The target is HspQ, a heat shock protein from Kordiimonas, and the sequence used may represent one domain of it. The binder is a 116-residue nanobody (VHH).

Target sequence: MAKIHIAQFAPGQIVKHTAFGYRALIFDVDATYSQSPEWYDIMAEGKPRKDRPWYHILVDGEDHTTYVAECNLEICHETDCFEHPMMDSLFDPAAHSVSDYAARFVVN

Starting nanobody: QVQLQESGGGLVQPGGSLRLSCAASGDVFSIHLTGWYRQSPGKQRELVATILNNGRIIHVYSVKGRFTISRENAKNAWYLQMNSLKPEDTGVYYCHADLPFGPISWGQGTQVTVSS

Backbone model:
């Protein structure tokens, strides 16, 4: 029986990348690594464990997204003024407070 | 670098249907997620639907239940089935592919016009 590792972060939460320092807004969570083996070999610096949570994130101030292992994320205390073109479409624009984003995240 | 080609747009009456297609070529193994945006006249480009490589689908509320996105990984293609079309769905539809560390790859756009 595979052990289930509880995700430390949730959709709607702003976090910081431990190595690169950028802020990220989480919009989805995988219990384990879900991209291709080729993506892992090319993009997953430091070869983080695949059997832990991985996060789909919006990169602050950019127009792209990426995929990050839990061990490369930490709590971010600066949650103001996050900017991303997908943010309003993925989250309710009426709730601009970071604390409110998770309650309005649309996943289907 | 990734190149994207849309097809399937056109003129349709209200209540009609269209199916948009996007084909990707180039360095497709780096793609994180794919989907469709649209831009209506006088408005900003907005997300319509996206599909993650884990198969999870995200729609915006205005199209939920009417549009269906799907992905064919073997062909590096994804599709937008648009049903029950309304005049407010008129716009240019762009497929996109997100790559880590940017930039987003965009198609050139296909016009969808819903008019009686």
């Amino acid at each position: 029986m595979a052990k289930i590792h509880i995700a430390q972060f949730a959709p709607g939460q702003i976090v910081k990348h431990t190595a690169f320092g950028y802020r990220a807004l989480i919009f989805d969570v995988d219990a384990t690594y879900s991209q291709s083996p080729e993506w892992y070999d090319i993009m997953a610096e430091g070869k983080p464990r695949k059997d832990r949570p991985w996060y789909h994130i919006l990169v602050d101030g950019e127009d792209h997204t990426t995929y990050v292992a839990e061990c490369n994320l930490e709590i971010c205390h600066e949650t103001d003024c996050f900017e991303h073109p997908m943010m309003d479409s993925l989250f309710d624009p009426a709730a601009h407070s970071v604390s409110d984003y998770a309650a309005r995240f649309v996943v289907n | 670098q990734v190149q994207l080609q849309e097809s399937g747009g056109g003129l349709v009456q209200p209540g009609g249907s269209l199916r948009l297609s996007c084909a990707a070529s180039g360095d497709v193994f780096s793609i994180h997620l794919t989907g469709w945006y649209r831009q209506s006249p006088g408005k900003q480009r907005e997300l319509v639907a996206t599909i993650l490589n884990n198969g999870r689908i995200i729609h915006v509320y205005s199209v939920k239940g009417r549009f269906t996105i799907s992905r064919e990984n073997a062909k590096n293609a994804w599709y937008l089935q648009m049903n029950s079309l309304k005049p407010e769905d008129t716009g240019v539809y762009y497929c996109h592919a997100d790559l880590p560390f940017g930039p987003i790859s965009w198609g050139q756009g296909t016009q969808v016009t819903v008019s009686s």

The site on HspQ spans strands bearing Phe27, Asp28, Asp30, His56 and Thr65 to Tyr67, loops bearing Gln35 and His64, and helical segments bearing Trp39, Met43 and Leu90. Numbering is sequential along each chain, with no antibody scheme applied.

All structures and binding effects described here come from computational prediction, and none is a laboratory measurement. Each candidate carries one or two script-chosen swaps in the nanobody and is compared with the parent, the best design up to that point.

## Candidate 1: Leu33→Ile and Gly102→Lys

Leu33, in CDR1, rests against the target's Phe27 and Thr65, while Gly102, in CDR3, only grazes its His64. Think of this pair as a large downgrade to predicted binding. No reliable complex emerges, so new contacts cannot be assigned. Isoleucine branches closer to the backbone than leucine and may fit poorly, but this candidate cannot separate the two swaps.

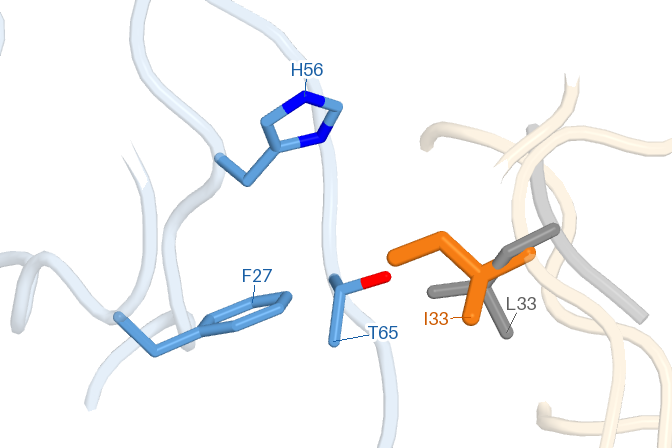
Leu33→Ile near the target's Phe27, His56 and Thr65, with the old side chain gray, the new one orange and target residues blue. Each close-up shows one of several predicted models, with close polar atoms joined by dashes; the description keeps to bonds found in a majority of the models.

## Candidate 2: Ile31→Phe

Ile31, in CDR1, makes only marginal contact with the target's Trp39. Under Ile31→Phe, predicted binding is worse. The placement of the nanobody becomes uncertain. So small an original contact explains little, although a bulky ring might disturb the loop.

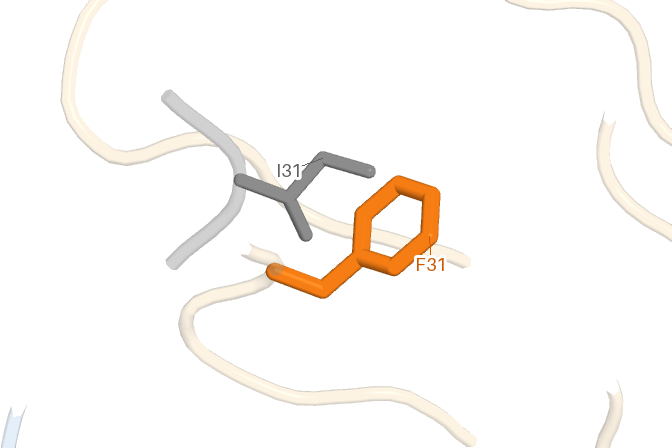
Ile31→Phe, with no target residue near enough to be drawn.

## Candidate 3: Pro100→Asp

Pro100, in CDR3, lies against the target's Trp39 and Met43. The Pro100→Asp variant is predicted to be a weaker binder than its parent. It has no dependable pose. A carboxylate probably suits these nonpolar neighbours badly, and losing proline may also loosen the loop.

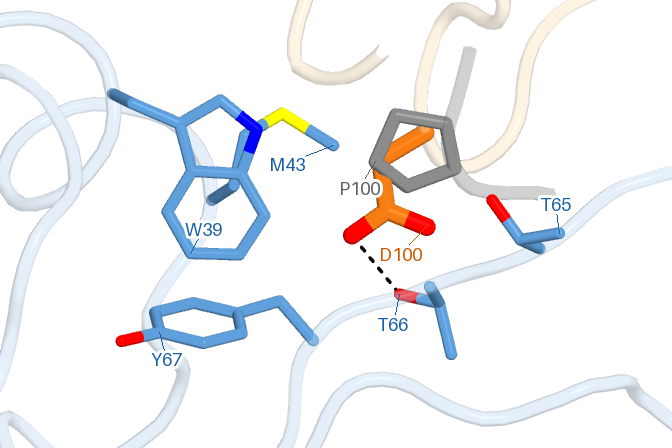
Pro100→Asp beside the target's Trp39, Met43 and Thr65 to Tyr67.

## Candidate 4: Asn53→Leu

Asn53, in CDR2, touches the target's Gln35 and hydrogen-bonds to it. Think of Asn53→Leu as roughly neutral for predicted binding, which leaves the parent in place. Leucine keeps the contact without the hydrogen bond, suggesting that the bond is dispensable. Elsewhere, binder Phe101 trades the target's Met43 for its Phe20, and binder Arg56 loses a hydrogen bond to the backbone of target Val29.

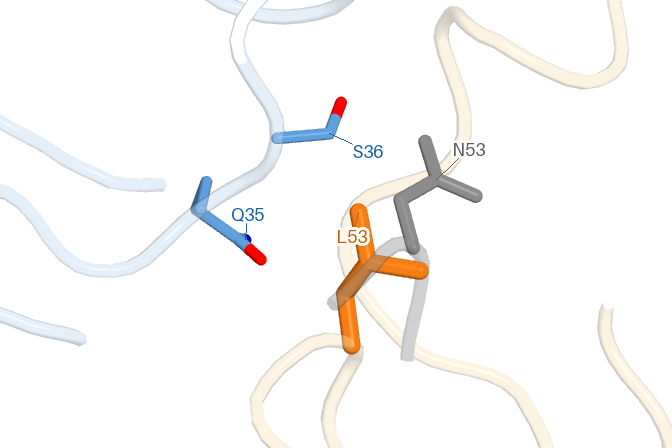
Asn53→Leu next to the target's Gln35 and Ser36.

## Candidate 5: Leu33→Phe

This swap places an aromatic ring where Leu33 meets the target's Phe27 and Thr65. Under Leu33→Phe, modelled binding is far worse. The complex cannot be placed with confidence. Phenylalanine is hydrophobic like leucine, so the likely difficulty is fitting its larger, flat side chain into the same space.

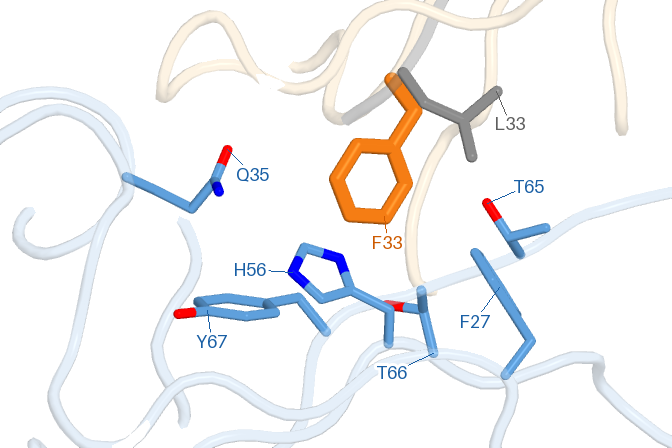
Leu33→Phe among the target's Phe27, Gln35, His56 and Thr65 to Tyr67.

## Candidate 6: Asp98→Gly

Asp98, in CDR3, forms a hydrogen bond with the target's Thr65. The Asp98→Gly variant is expected to bind far more weakly than the parent. No trustworthy pose is found. Glycine has no side chain to offer Thr65 and makes the backbone more flexible, so the loop plausibly loses both an anchor and some of its shape.

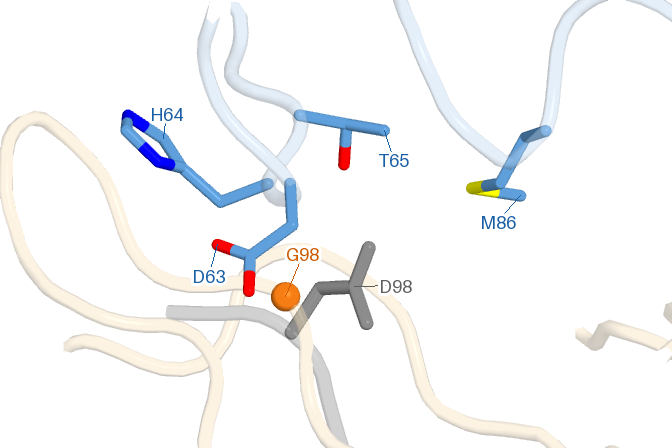
Asp98→Gly near the target's Asp63, His64, Thr65 and Met86.

## Candidate 7: Leu33→Arg

Here a long, positively charged side chain replaces the leucine lying against the target's Phe27 and Thr65. Think of Leu33→Arg as a large predicted downgrade. The binding geometry is left unresolved. Arginine would probably have to bury its charge, and together with the phenylalanine result this suggests little room for anything larger than leucine.

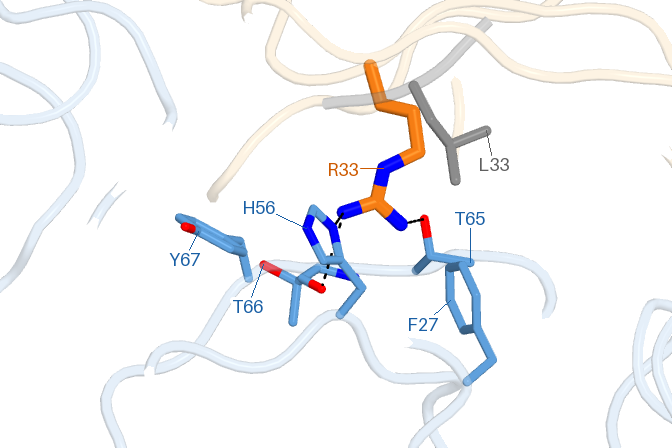
Leu33→Arg facing the target's Phe27, His56 and Thr65 to Tyr67.

## Candidate 8: His59→Ile and Phe101→Ile

His59, in CDR2, just brushes the target's Val106, and Phe101, in CDR3, contacts its Met43. Under these swaps, computed binding is worse. The pose is too uncertain to read contacts from. Losing the broad surface of Phe101 is one possible cause, but neither swap is tested alone.

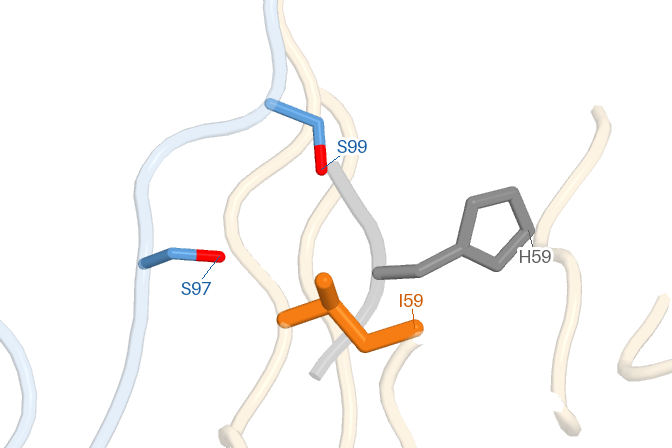
His59→Ile near the target's Ser97 and Ser99.

## Candidate 9: Asn54→Gln

Asn54, in CDR2, hydrogen-bonds to the target's Asp30 and His56. The Asn54→Gln variant is predicted to bind about as well as the parent and is not carried forward. The longer amide instead touches and hydrogen-bonds to target Ser34, while binder Leu33 exchanges the target's Thr65 for its Met86. This polar patch seems to offer alternative partners of similar value.

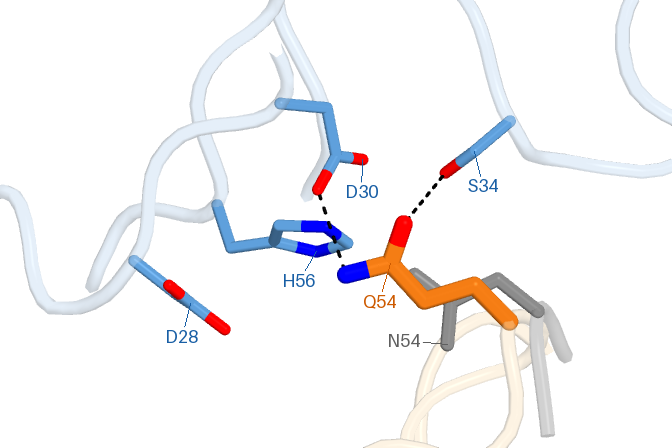
Asn54→Gln among the target's Asp28, Asp30, Ser34 and His56.

## Candidate 10: Arg56→Phe

Arg56, in CDR2, forms salt bridges with the target's Asp28 and Asp30, hydrogen-bonds to its Val29 backbone, and lies along its Asp28 and Val107. Think of Arg56→Phe as a major downgrade to modelled binding. No credible docked arrangement remains. A neutral ring can supply neither the charge nor the hydrogen-bond donors that this acidic patch appears to need.

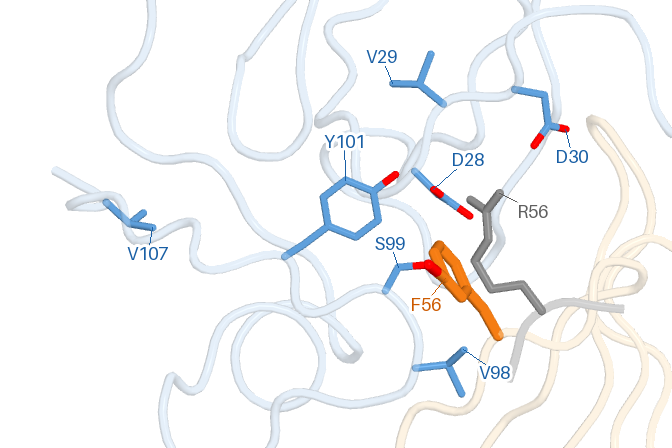
Arg56→Phe by the target's Asp28, Val29, Asp30 and Val107.

## Candidate 11: Leu33→Ile

The isoleucine swap from candidate 1 now appears alone, at the binder's contact with target Phe27 and Thr65. Under Leu33→Ile, predicted binding is far worse. The pose is again unreliable. This swap is therefore enough to account for candidate 1, which says little about Gly102→Lys. Because leucine and isoleucine are isomers, position 33 appears sensitive to shape as well as size and charge.

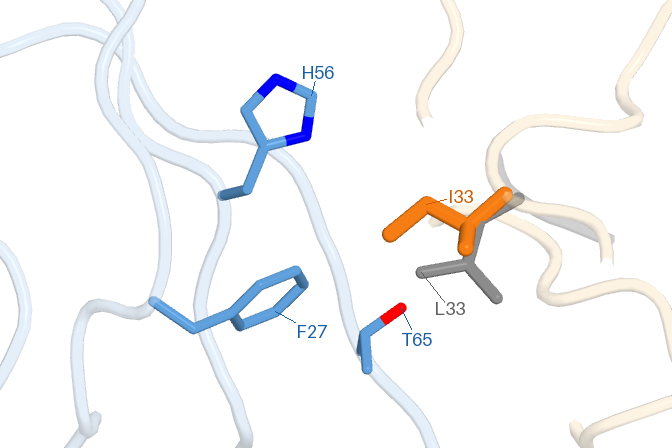
Leu33→Ile alone, with the target's Phe27, His56 and Thr65.

## Candidate 12: Ser30→His and Ile104→Val

Ser30, in CDR1, hydrogen-bonds through its backbone to the target's Trp39, and Ile104, in CDR3, sits against its Asp63 and His64. The double variant is predicted to be neither stronger nor weaker, so the parent stays. His30 keeps the backbone bond and reaches target Ile42 and Met43, while Val104 retains the contacts of isoleucine. Either the added surface is worth little or the swaps offset each other.

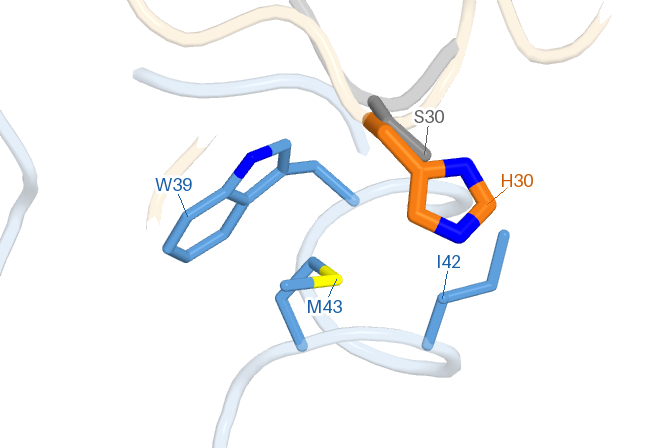
Ser30→His alongside the target's Trp39, Ile42 and Met43.

## Candidate 13: Asn53→Gly and Gly102→Leu

Asn53 touches and hydrogen-bonds to the target's Gln35, whereas Gly102 scarcely reaches its His64. Think of this pair as a large upgrade to predicted binding, and as the new parent.

Gly53 only skims target Gln35, and Leu102 only skims target Asp63 and His64. Elsewhere, binder Asp98 gains contact with target His64 and a hydrogen bond to the Thr65 backbone, and binder Ser30 meets target Met43. The binder's Arg56, Pro100 and Phe101 lose their links to the target's Val29 backbone, Trp39 and Met43, respectively. The benefit may come from the loops settling differently, but it cannot be assigned to either swap.

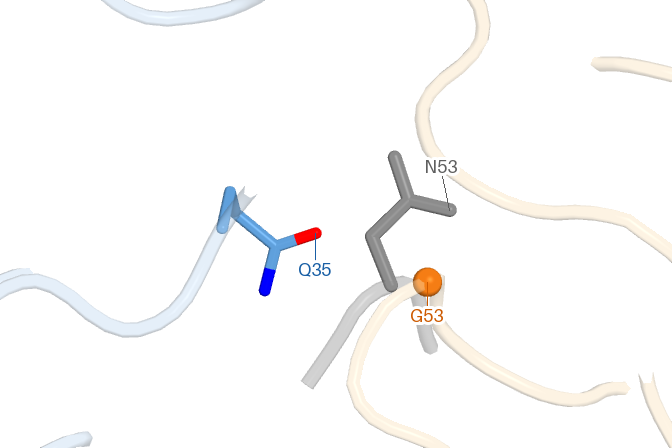
Asn53→Gly beside the target's Gln35.

## Candidate 14: His32→Asn

At the outset, His32 in CDR1 hydrogen-bonds to the target's His56 and Thr65 and presses against these and its Thr66 and Tyr67. Under His32→Asn, predicted binding is better, and this candidate becomes the parent. Asn32 hydrogen-bonds to target Gln35 and Thr65 and touches Thr66. The binder's Asn54 and Ile104 gain contact with the target's His56 and His64, respectively, while binder Ser30 leaves target Met43. A compact amide may relieve crowding while still bridging polar groups.

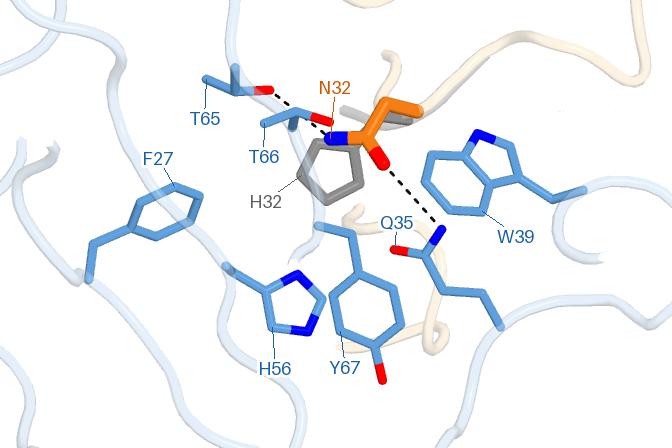
His32→Asn amid the target's Gln35, His56 and Thr65 to Tyr67.

## Candidate 15: Leu102→Arg

Leu102 sits at the edge of the interface, just within reach of the target's His64. The Leu102→Arg variant is predicted to be the stronger binder and replaces the parent. Arg102 likewise only grazes His64, and binder Ile58 loses a contact with target Phe105, so the contacts do not explain the gain. A charged side chain may simply suit a peripheral position better than a hydrophobic one.

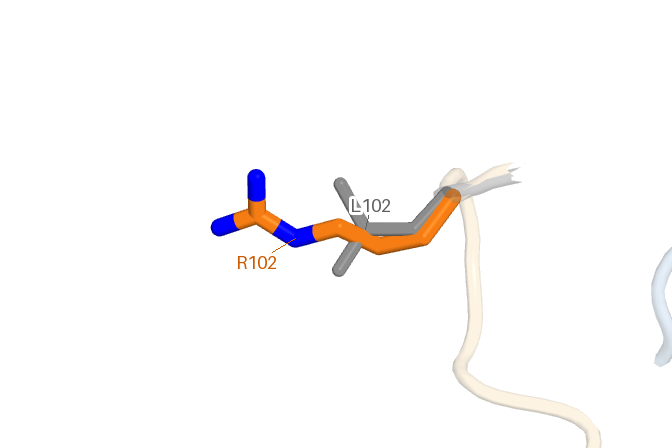
Leu102→Arg, with no target residue close enough to appear.

## Candidate 16: Asp98→Ser

In the current parent, Asp98 lies against the target's His64 and Thr65 and hydrogen-bonds to both the side chain and backbone of Thr65. Think of Asp98→Ser as a downgrade to computed binding. Serine keeps the hydrogen bonds but loses the close packing. The binder's Ile58 and Ile104 also lose packing with target Phe27 and His64, respectively, although binder Ser30 regains target Met43. Taken with the glycine result, this suggests that aspartate's size or charge matters in addition to its hydrogen bonding.

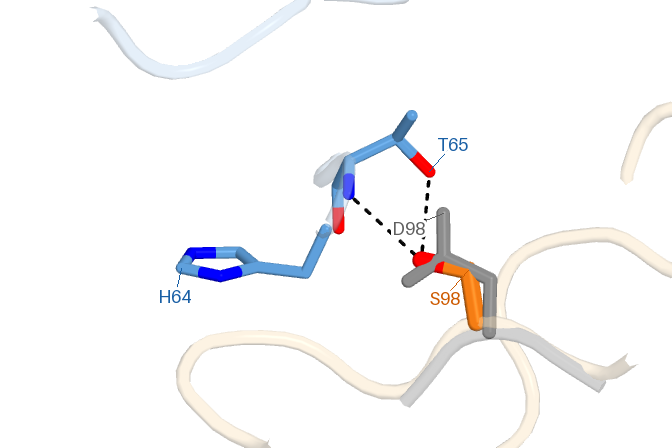
Asp98→Ser next to the target's His64 and Thr65.

## Candidate 17: Leu52→Asn and Pro100→Ile

Leu52, in CDR2, covers the target's Phe27, Asp28 and His56, and Pro100 now contacts its Met43 and Thr66. Under these swaps, expected binding is far worse. No convincing pose results. One swap makes a hydrophobic contact polar and the other removes proline's constraint on the backbone, so either or both could be responsible.

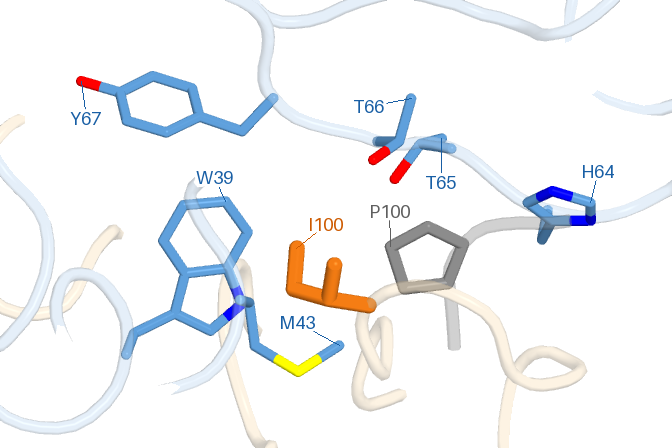
Pro100→Ile near the target's Trp39, Met43 and His64 to Tyr67.

## Candidate 18: Phe29→Ile and Arg56→Leu

Phe29, in CDR1, leans on the target's Glu38, while Arg56 lies against its Asp28 and forms a salt bridge with it. This variant is predicted to be a far weaker binder than the parent. Its position on the target is poorly defined. Loss of the salt bridge would agree with the Arg56→Phe result, though Phe29→Ile may contribute too.

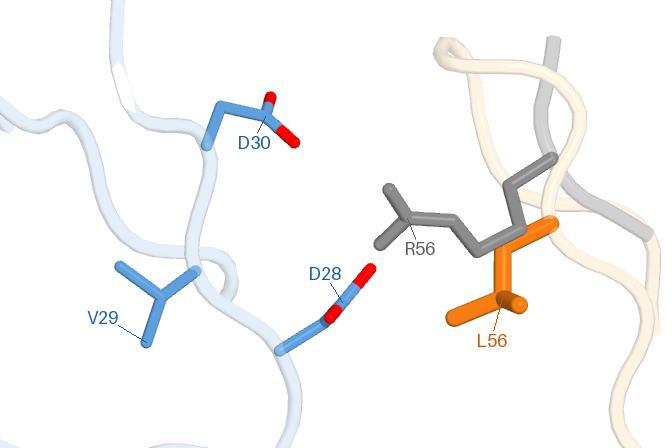
Arg56→Leu opposite the target's Asp28, Val29 and Asp30.

## Candidate 19: Ile31→Val and Asn32→Ser

Ile31 lightly touches the target's Trp39, and Asn32 hydrogen-bonds to its Gln35 and Thr65 while contacting Thr66. Think of this pair as a large downgrade to predicted binding. Val31 still brushes Trp39, but Ser32 forms no hydrogen bonds to the target and only grazes its Gln35, Trp39 and Thr65. Binder Ile58 loses target Phe27, and binder Ser30 picks up target Met43. Serine is plausibly too short to bridge the site, although the valine swap cannot be excluded as a cause.

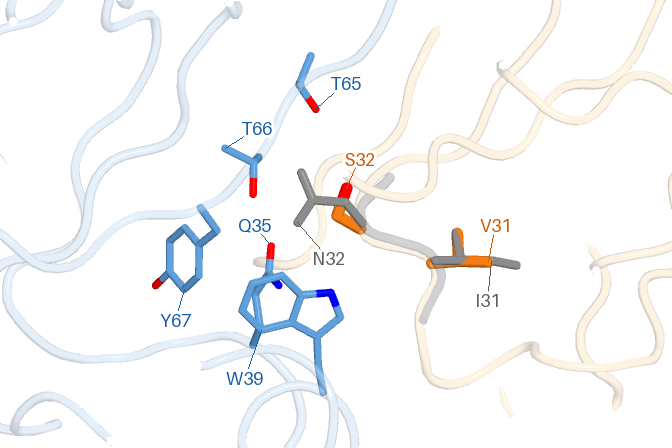
Asn32→Ser and Ile31→Val near the target's Gln35, Trp39 and Thr65 to Tyr67.

## The resulting design and what HspQ favors

The best design overall is candidate 15, which differs from the start by His32→Asn, Asn53→Gly and Gly102→Arg. It is predicted to bind far better than the starting nanobody, and its interface is modelled with confidence.

Final nanobody: QVQLQESGGGLVQPGGSLRLSCAASGDVFSINLTGWYRQSPGKQRELVATILGNGRIIHVYSVKGRFTISRENAKNAWYLQMNSLKPEDTGVYYCHADLPFRPISWGQGTQVTVSS

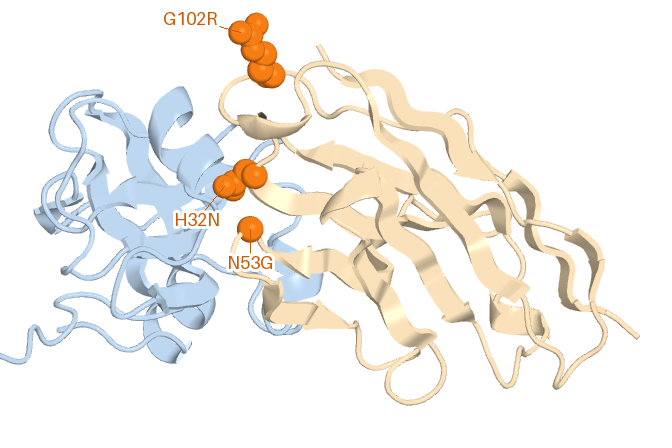
The whole final complex, with the target pale blue, the binder pale orange and the side chains that differ from the start as orange spheres.

The predictions favor a close fit around the target's Thr65. On the binder, this means an asparagine at 32 that also reaches target Gln35, a leucine at 33, and an aspartate at 98 that also contacts target His64. They favor arginine at 56 against the target's acidic Asp28, and proline at 100 beside its Met43. Binder Leu52 and Ile58 cover target Phe27, and binder Phe101 ends up against target Tyr22, Val59 and His64, but none of these is tested alone.

Other binder positions appear more forgiving. Either amide serves at 54, histidine at 30 is tolerated together with valine at 104, and position 53 does not need its hydrogen bond. Glycine at 53 arrives in a favorable pair, and arginine is preferred to leucine at 102.

The predictions argue against isoleucine, phenylalanine or arginine at 33, hydrophobic replacements for Arg56, smaller residues at 98, aspartate at 100 and phenylalanine at 31. Serine at 32 is also suspect. On this surface, modelled binding seems to depend more on the precise shape and polarity of a few central side chains than on adding contacts.